The target is a GspH domain-containing protein of the general secretion pathway, from the Parcubacteria group. Its binding site consisted of beta strands and neighboring loops, which a 63-residue minibinder approached with two helices.

Target sequence: MYVSWSQTAHHGTAVTAVVDLIQKAERNALASVEGTDWILEQTSANSVTLRNSSSTISETIMLPNDATMDWNSKTSYIFSTPRGLTDETGSITIQTAEKATDIVIRSNGTLDVSSTAL

Starting binder sequence: MEEYKRRLERLLSRLKELQDRLEEAIRSGASSEEIANIESMISGLRKMISPVEKKIRKLEAAA

The predicted pose of the binder on its target:
Amino acid sequence: MYVSWSQTAHHGTAVTAVVDLIQKAERNALASVEGTDWILEQTSANSVTLRNSSSTISETIMLPNDATMDWNSKTSYIFSTPRGLTDETGSITIQTAEKATDIVIRSNGTLDVSSTAL
Amino acid sequence: MEEYKRRLERLLSRLKELQDRLEEAIRSGASSEEIANIESMISGLRKMISPVEKKIRKLEAAA
Repeated sequence: MYVSWSQTAHHGTAVTAVVDLIQKAERNALASVEGTDWILEQTSANSVTLRNSSSTISETIMLPNDATMDWNSKTSYIFSTPRGLTDETGSITIQTAEKATDIVIRSNGTLDVSSTAL
Repeated sequence: MEEYKRRLERLLSRLKELQDRLEEAIRSGASSEEIANIESMISGLRKMISPVEKKIRKLEAAA
């Protein structure tokens, strides 16, 4: 099976990667992995890092070059053990040339995802 | 049209916030790594603004 390596934006892939990492942060905190809180943070215009609060474990994902993010005045989300919830509702916008997707991370643990064509 | 204009306004406001954050980081002697991260985010926001401006112009031209 051929996977396209075109320069065209892979918007859905970028959104899925960020949503998956958010859900991993929630799951790690809920399960008290390492016995710590877990922090999701923006580490560049197109990168996100998930780490535990003591920084002994970290994972960074890179979005495609044509995808960028706006974290809407937040630089990080802390998911507290053992409930696996963040302290404030916030949003992350992922944008490519053709589409913008808003991911709302609610303090009750739910994610709302919506997209707008550009 | 109004949706895109609101998105543009939000992006411009965020750009201003990051520019202010960059100025403060430089003034306070923040690490070169922190400054580079803020500069990366500013560059990213400019990339987000251009397509929204283009969409607005396209819609206004069609009106």

All structures and outcomes here were computed, and none was tested experimentally.

Initially, the binder's first helix set Glu3, Tyr4 and Arg7 near target Thr116, with Arg14 and Glu17 further along by target Ser73. Its second helix ran from Ser40, beside target Ala45, through Met48 to Lys55, beside target Leu118. Each variant was made from, and compared with, the best design so far, called the template. Mutations always refer to the binder.

Asn37Tyr+Lys55Phe was predicted to leave binding about the same. Tyr37 lay against target Thr43, which asparagine had only grazed, and hydrogen-bonded to the backbone of target Gln42. Phe55 preserved lysine's contact with target Leu118, while binder Arg7 lost its hydrogen bond to target Thr116. Gains and losses may have canceled, and the template stayed.

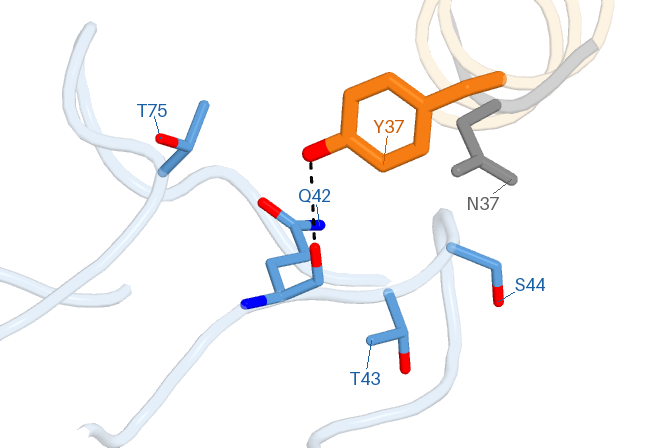
Asn37Tyr near target Gln42, Thr43 and Ser44, with the old side chain gray, the new one orange and target residues blue. Each close-up shows one of several predicted models, with close polar atoms joined by dashes; the text goes by what most predictions agree on, which may be fewer bonds.

Lys54Arg made no appreciable difference to predicted binding and was not kept. The swap conserved a positive charge on the second helix, where neither residue touched the target consistently.

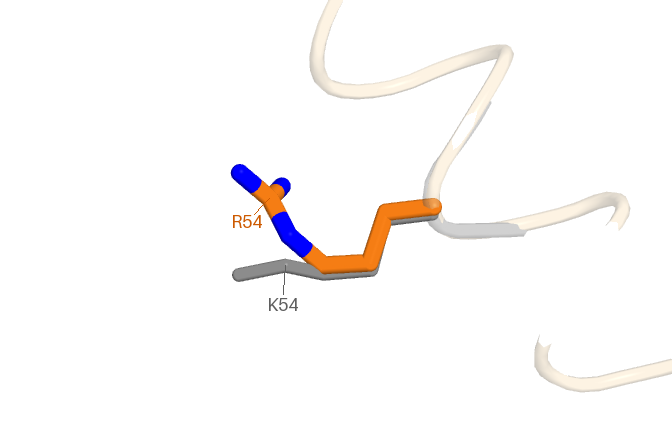
Lys54Arg, with no target residue close enough to draw.

Val52Phe was predicted to impair binding. Valine had only brushed target Gln95 and Leu118, and with phenylalanine the binder could not be placed reliably. The ring may have needed more room than this position offered.

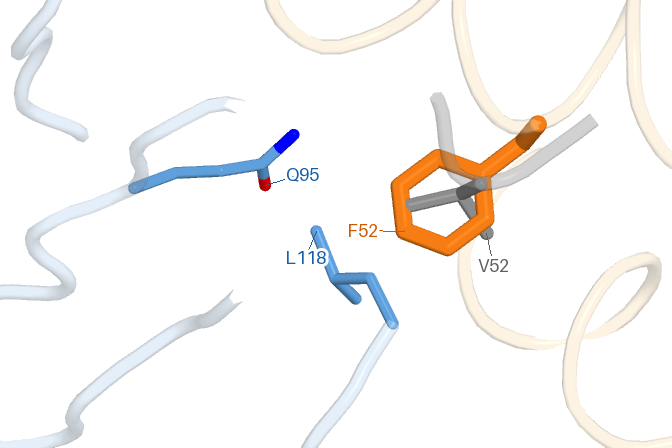
Val52Phe beside target Gln95 and Leu118.

Arg14Ser was predicted to improve binding and became the template. Arginine had lain across target Asp70, Asn72 and Ser73, forming a salt bridge with Asp70; serine simply hydrogen-bonded to that aspartate. Binder Leu11 now reached target Asp70, binder Arg21 met target Thr75, and binder Glu17 traded its hydrogen bond to target Ser73 for packing. The shorter side chain probably let the first helix settle closer, outweighing the lost salt bridge.

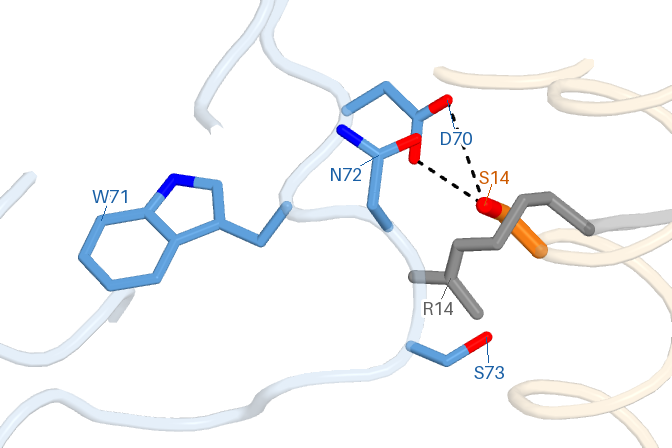
Arg14Ser among target Asp70, Trp71, Asn72 and Ser73.

Tyr4His+Arg10Phe+Ser13Gln+Met41Gln was predicted to bind far worse, and no dependable complex emerged. Tyr4 had rested on target Thr116 and Leu118 and hydrogen-bonded to the backbone of Ala117, while Met41 had covered target Gln42 and Ser44. Binder Arg10 and Ser13 had been peripheral. Shortening the tyrosine or making position 41 polar could have hurt, but no single mutation could be blamed.

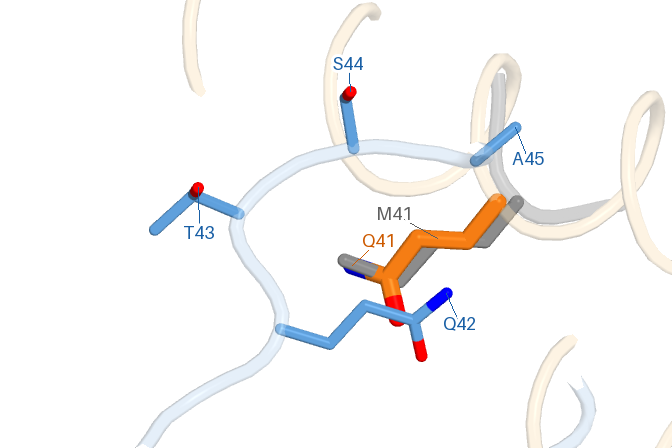
Met41Gln, overlaid on the template's pose, near target Gln42, Thr43, Ser44 and Ala45.

Ser40Asp+Pro51Ile was predicted to stabilize the complex, and both mutations were carried forward. Asp40 kept serine's hydrogen bond to the backbone of target Ala45. Ile51 nestled against target Ala97 and Leu118, which proline had scarcely reached, and binder Glu3 gained packing against target Thr116. Added hydrophobic contact and removal of a helix-disrupting proline were plausible causes, though neither mutation was tried alone.

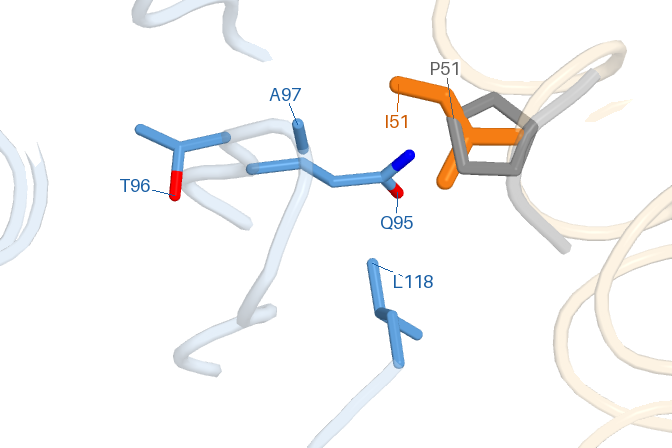
Pro51Ile next to target Gln95, Ala97 and Leu118.

Met48Val was predicted to diminish binding sharply, leaving the binder's position uncertain. Methionine had stretched across target Thr68, Met69, Asp70 and Gln95, with its backbone hydrogen-bonded to Gln95. Short, branched valine probably could not follow that surface.

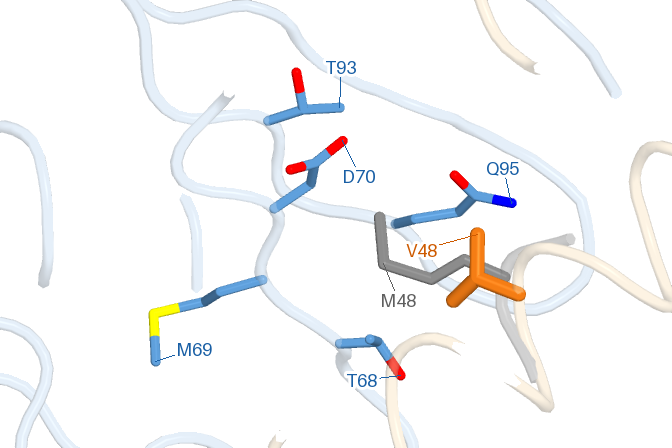
Met48Val facing target Thr68, Met69, Asp70 and Gln95.

With Met41Leu, predicted binding was essentially unchanged, so methionine remained. Leucine still touched target Gln42 and Ser44 but no longer Thr43, suggesting that a similar nonpolar side chain could do most of the same work.

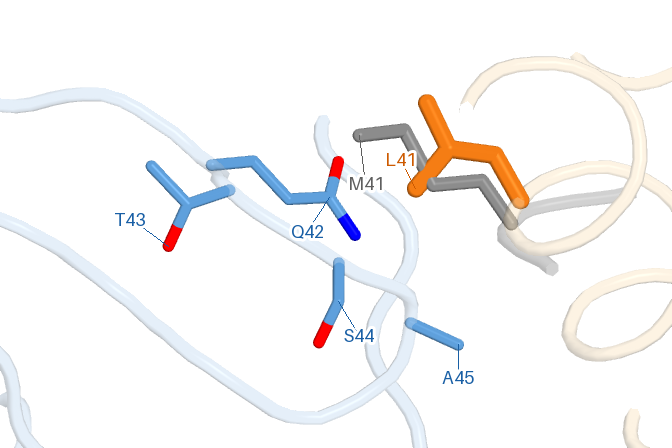
Met41Leu alongside target Gln42, Thr43 and Ser44.

Met48Ser was predicted to bind worse. Serine retained the backbone hydrogen bond to target Gln95 and added a hydrogen bond to target Thr68, but gave up methionine's broad packing. The new polar contact apparently made up only part of that loss.

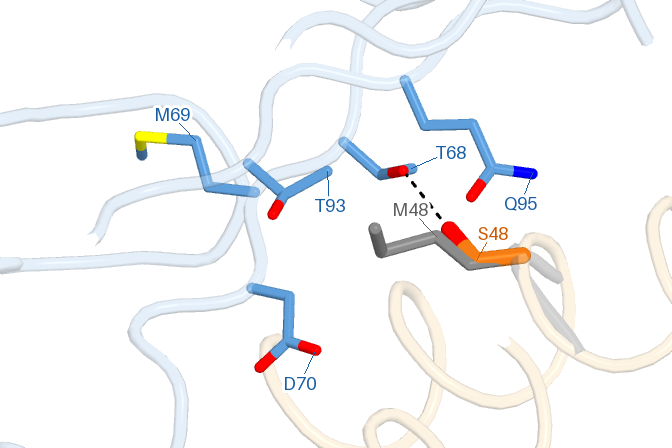
Met48Ser opposite target Thr68, Asp70 and Gln95.

Glu17Leu+Gly44Phe+Met48Phe+Lys55Ala was predicted to destabilize the complex severely, and no reliable arrangement was found. Glu17 had touched target Ser73, and Lys55 target Leu118, while Gly44 had skimmed target Ala45 and Thr68. Rings at 44 and 48, one helical turn apart, may have crowded the target's strands, although the individual effects could not be separated.

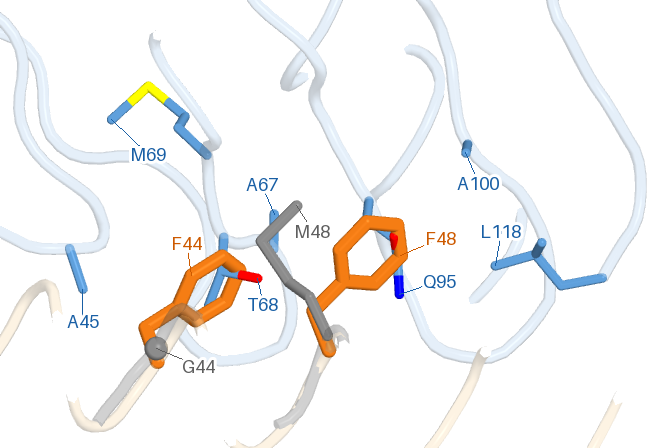
Met48Phe and Gly44Phe, overlaid on the template's pose, near target Ala45, Thr68, Met69 and Gln95.

Ile51Val had little effect on predicted binding, and isoleucine stayed. One carbon smaller, valine held on to target Leu118 but lost target Ala97, so the latter contact seemed dispensable.

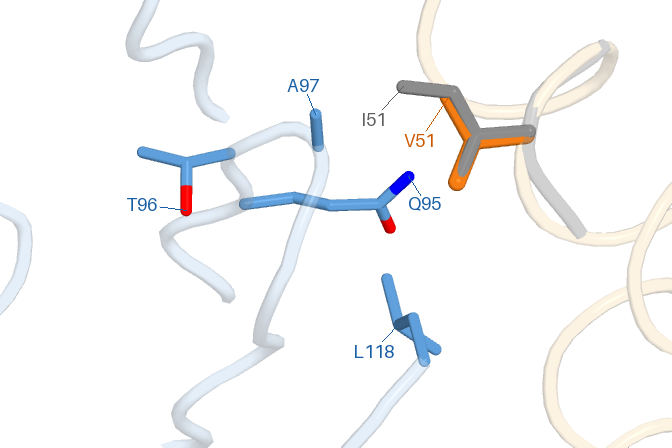
Ile51Val near target Ala97 and Leu118.

Met48Tyr was predicted to impair binding greatly, with no trustworthy placement of the binder. Methionine's flexible chain had fitted along target Thr68, Met69, Asp70 and Gln95, where a broad, rigid ring probably could not. Extra size was evidently no substitute for shape.

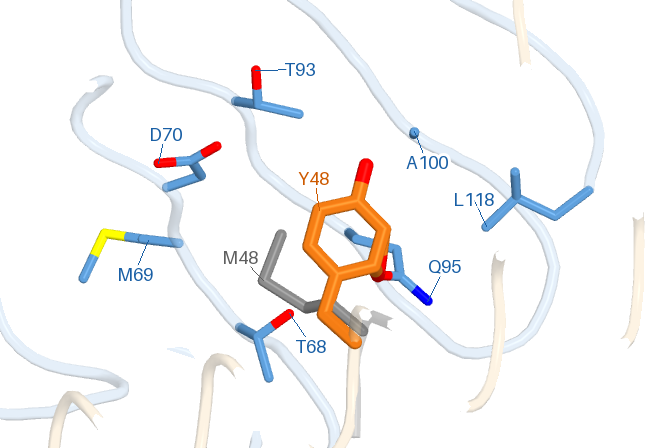
Met48Tyr amid target Thr68, Met69, Asp70 and Gln95.

Arg6Ala+Leu18Val+Ile42Val+Lys54Arg was predicted to boost binding and became the template. None of these positions made lasting contact with the target before or after, so the contacts did not explain the gain. Lys54Arg alone had been neutral earlier, hinting that the other mutations contributed, perhaps by adjusting how the binder's helices fitted together.

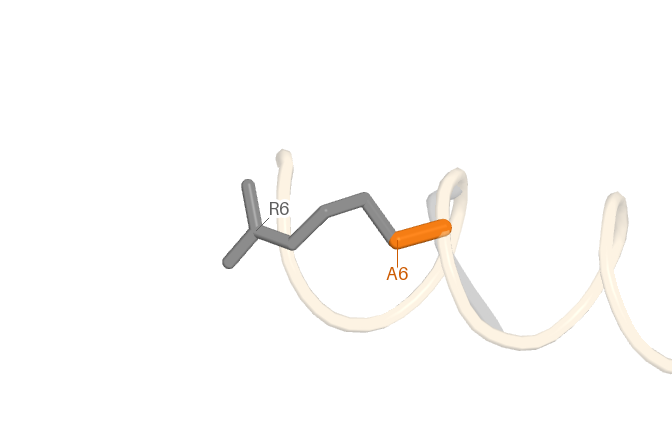
Arg6Ala, with no target residue near enough to show.

Leu45His+Met48Arg was predicted to bind much worse, and the complex could not be modeled with confidence. Leu45 had leaned on target Asp70, next to the surface covered by Met48. Although arginine might in principle pair with that aspartate, replacing both nonpolar side chains with polar ones probably disrupted the packing.

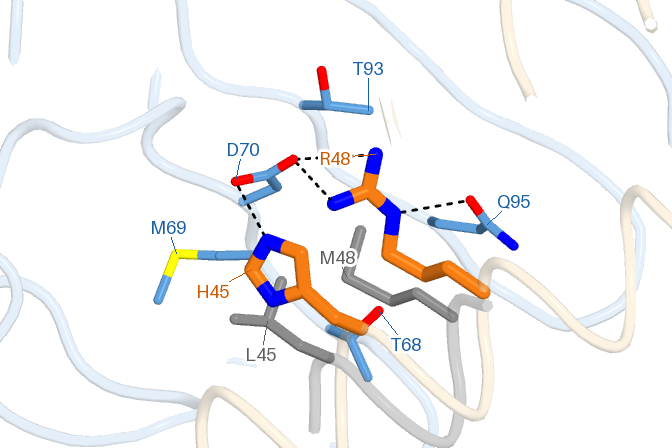
Met48Arg and Leu45His facing target Thr68, Met69, Asp70 and Gln95.

Lys55Gly was predicted to destabilize the complex markedly, leaving no well-defined binding position. Lysine had lain against target Leu118, presumably through its hydrocarbon stem. Glycine offers no such surface and also tends to loosen helices. Since the earlier variant containing Phe55 had been tolerated, bulk likely mattered more than charge.

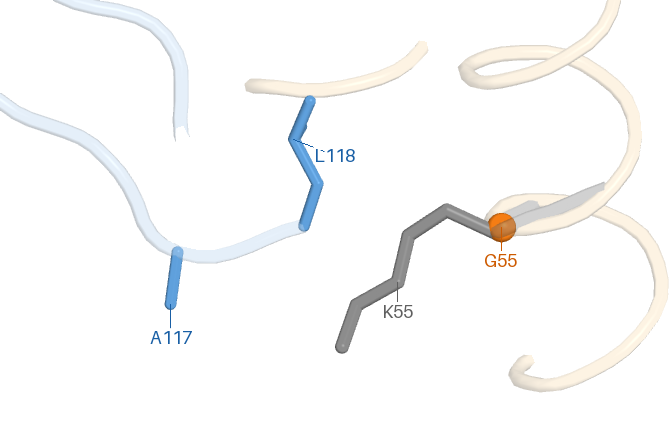
Lys55Gly, overlaid on the template's pose, beside target Ala117 and Leu118.

Ile51Val, retried on the newer template, again left predicted binding about level and was not adopted. Valine kept target Leu118 and lost target Ala97 as before, while binder Asn37 picked up contact with target Thr43.

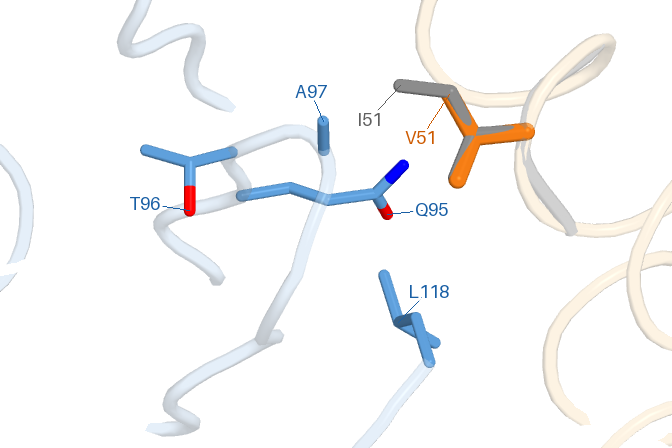
Ile51Val by target Gln95, Ala97 and Leu118.

Glu39Arg was predicted to improve binding and was kept. Neither side chain engaged the target steadily, so no direct contact accounted for this. Reversing the charge might have eased long-range repulsion from the target's acidic residues.

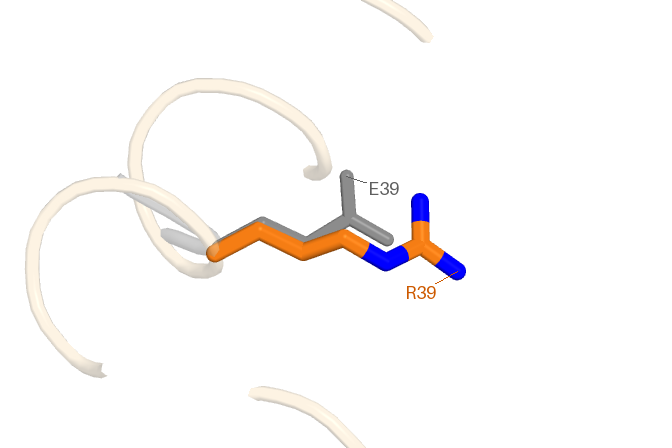
Glu39Arg, with no target residue within drawing range.

Arg7His was predicted to diminish binding drastically, and the binder's placement became unreliable. Arginine had formed a salt bridge with target Asp102, hydrogen-bonded to Thr116 and rested against Ala100. Histidine, shorter and mostly uncharged, probably could not sustain that network.

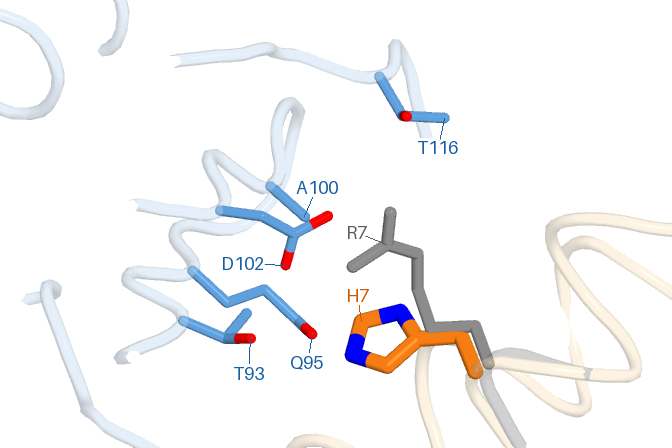
Arg7His, overlaid on the template's pose, near target Ala100, Asp102 and Thr116.

The best design was therefore the Glu39Arg variant, which carried Arg6Ala+Arg14Ser+Leu18Val+Glu39Arg+Ser40Asp+Ile42Val+Pro51Ile+Lys54Arg. It was predicted to bind far better than the starting design, with a confidently modeled interface.

Final binder sequence: MEEYKARLERLLSSLKEVQDRLEEAIRSGASSEEIANIRDMVSGLRKMISIVERKIRKLEAAA

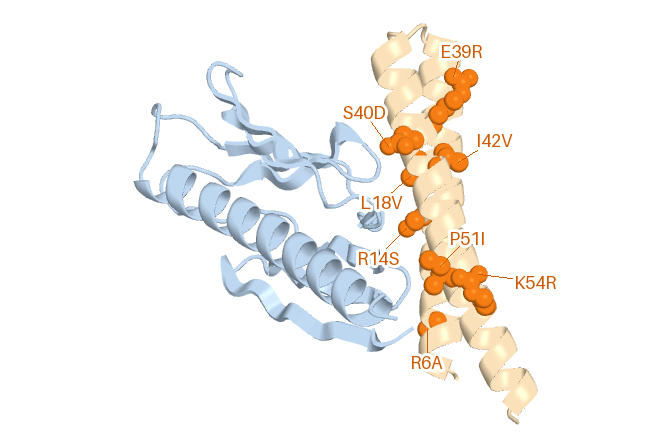
The final complex, with the target pale blue, the binder pale orange and side chains that differ from the start as orange spheres.

Overall, the predictions favored a long, flexible, nonpolar side chain at binder position 48, spanning target Thr68, Met69, Asp70 and Gln95; every variant that replaced methionine fared worse. On the first helix, they favored Arg7 pairing with target Asp102 and a small hydrogen-bonding serine at 14 facing target Asp70. Around target Leu118, they favored isoleucine or valine at 51 and a substantial side chain at 55. Methionine or leucine suited binder position 41, over target Gln42 and Ser44. Binder Tyr4 and Leu45 also lined the modeled interface, and Asp40 bonded to the target's backbone, but none was tested alone. Arginine was preferred to glutamate at 39, away from direct contact. The predictions argued against shortening Arg7, putting glycine at 55, adding an aromatic ring at 48 or 52, and trading methionine's packing at 48 for a polar contact.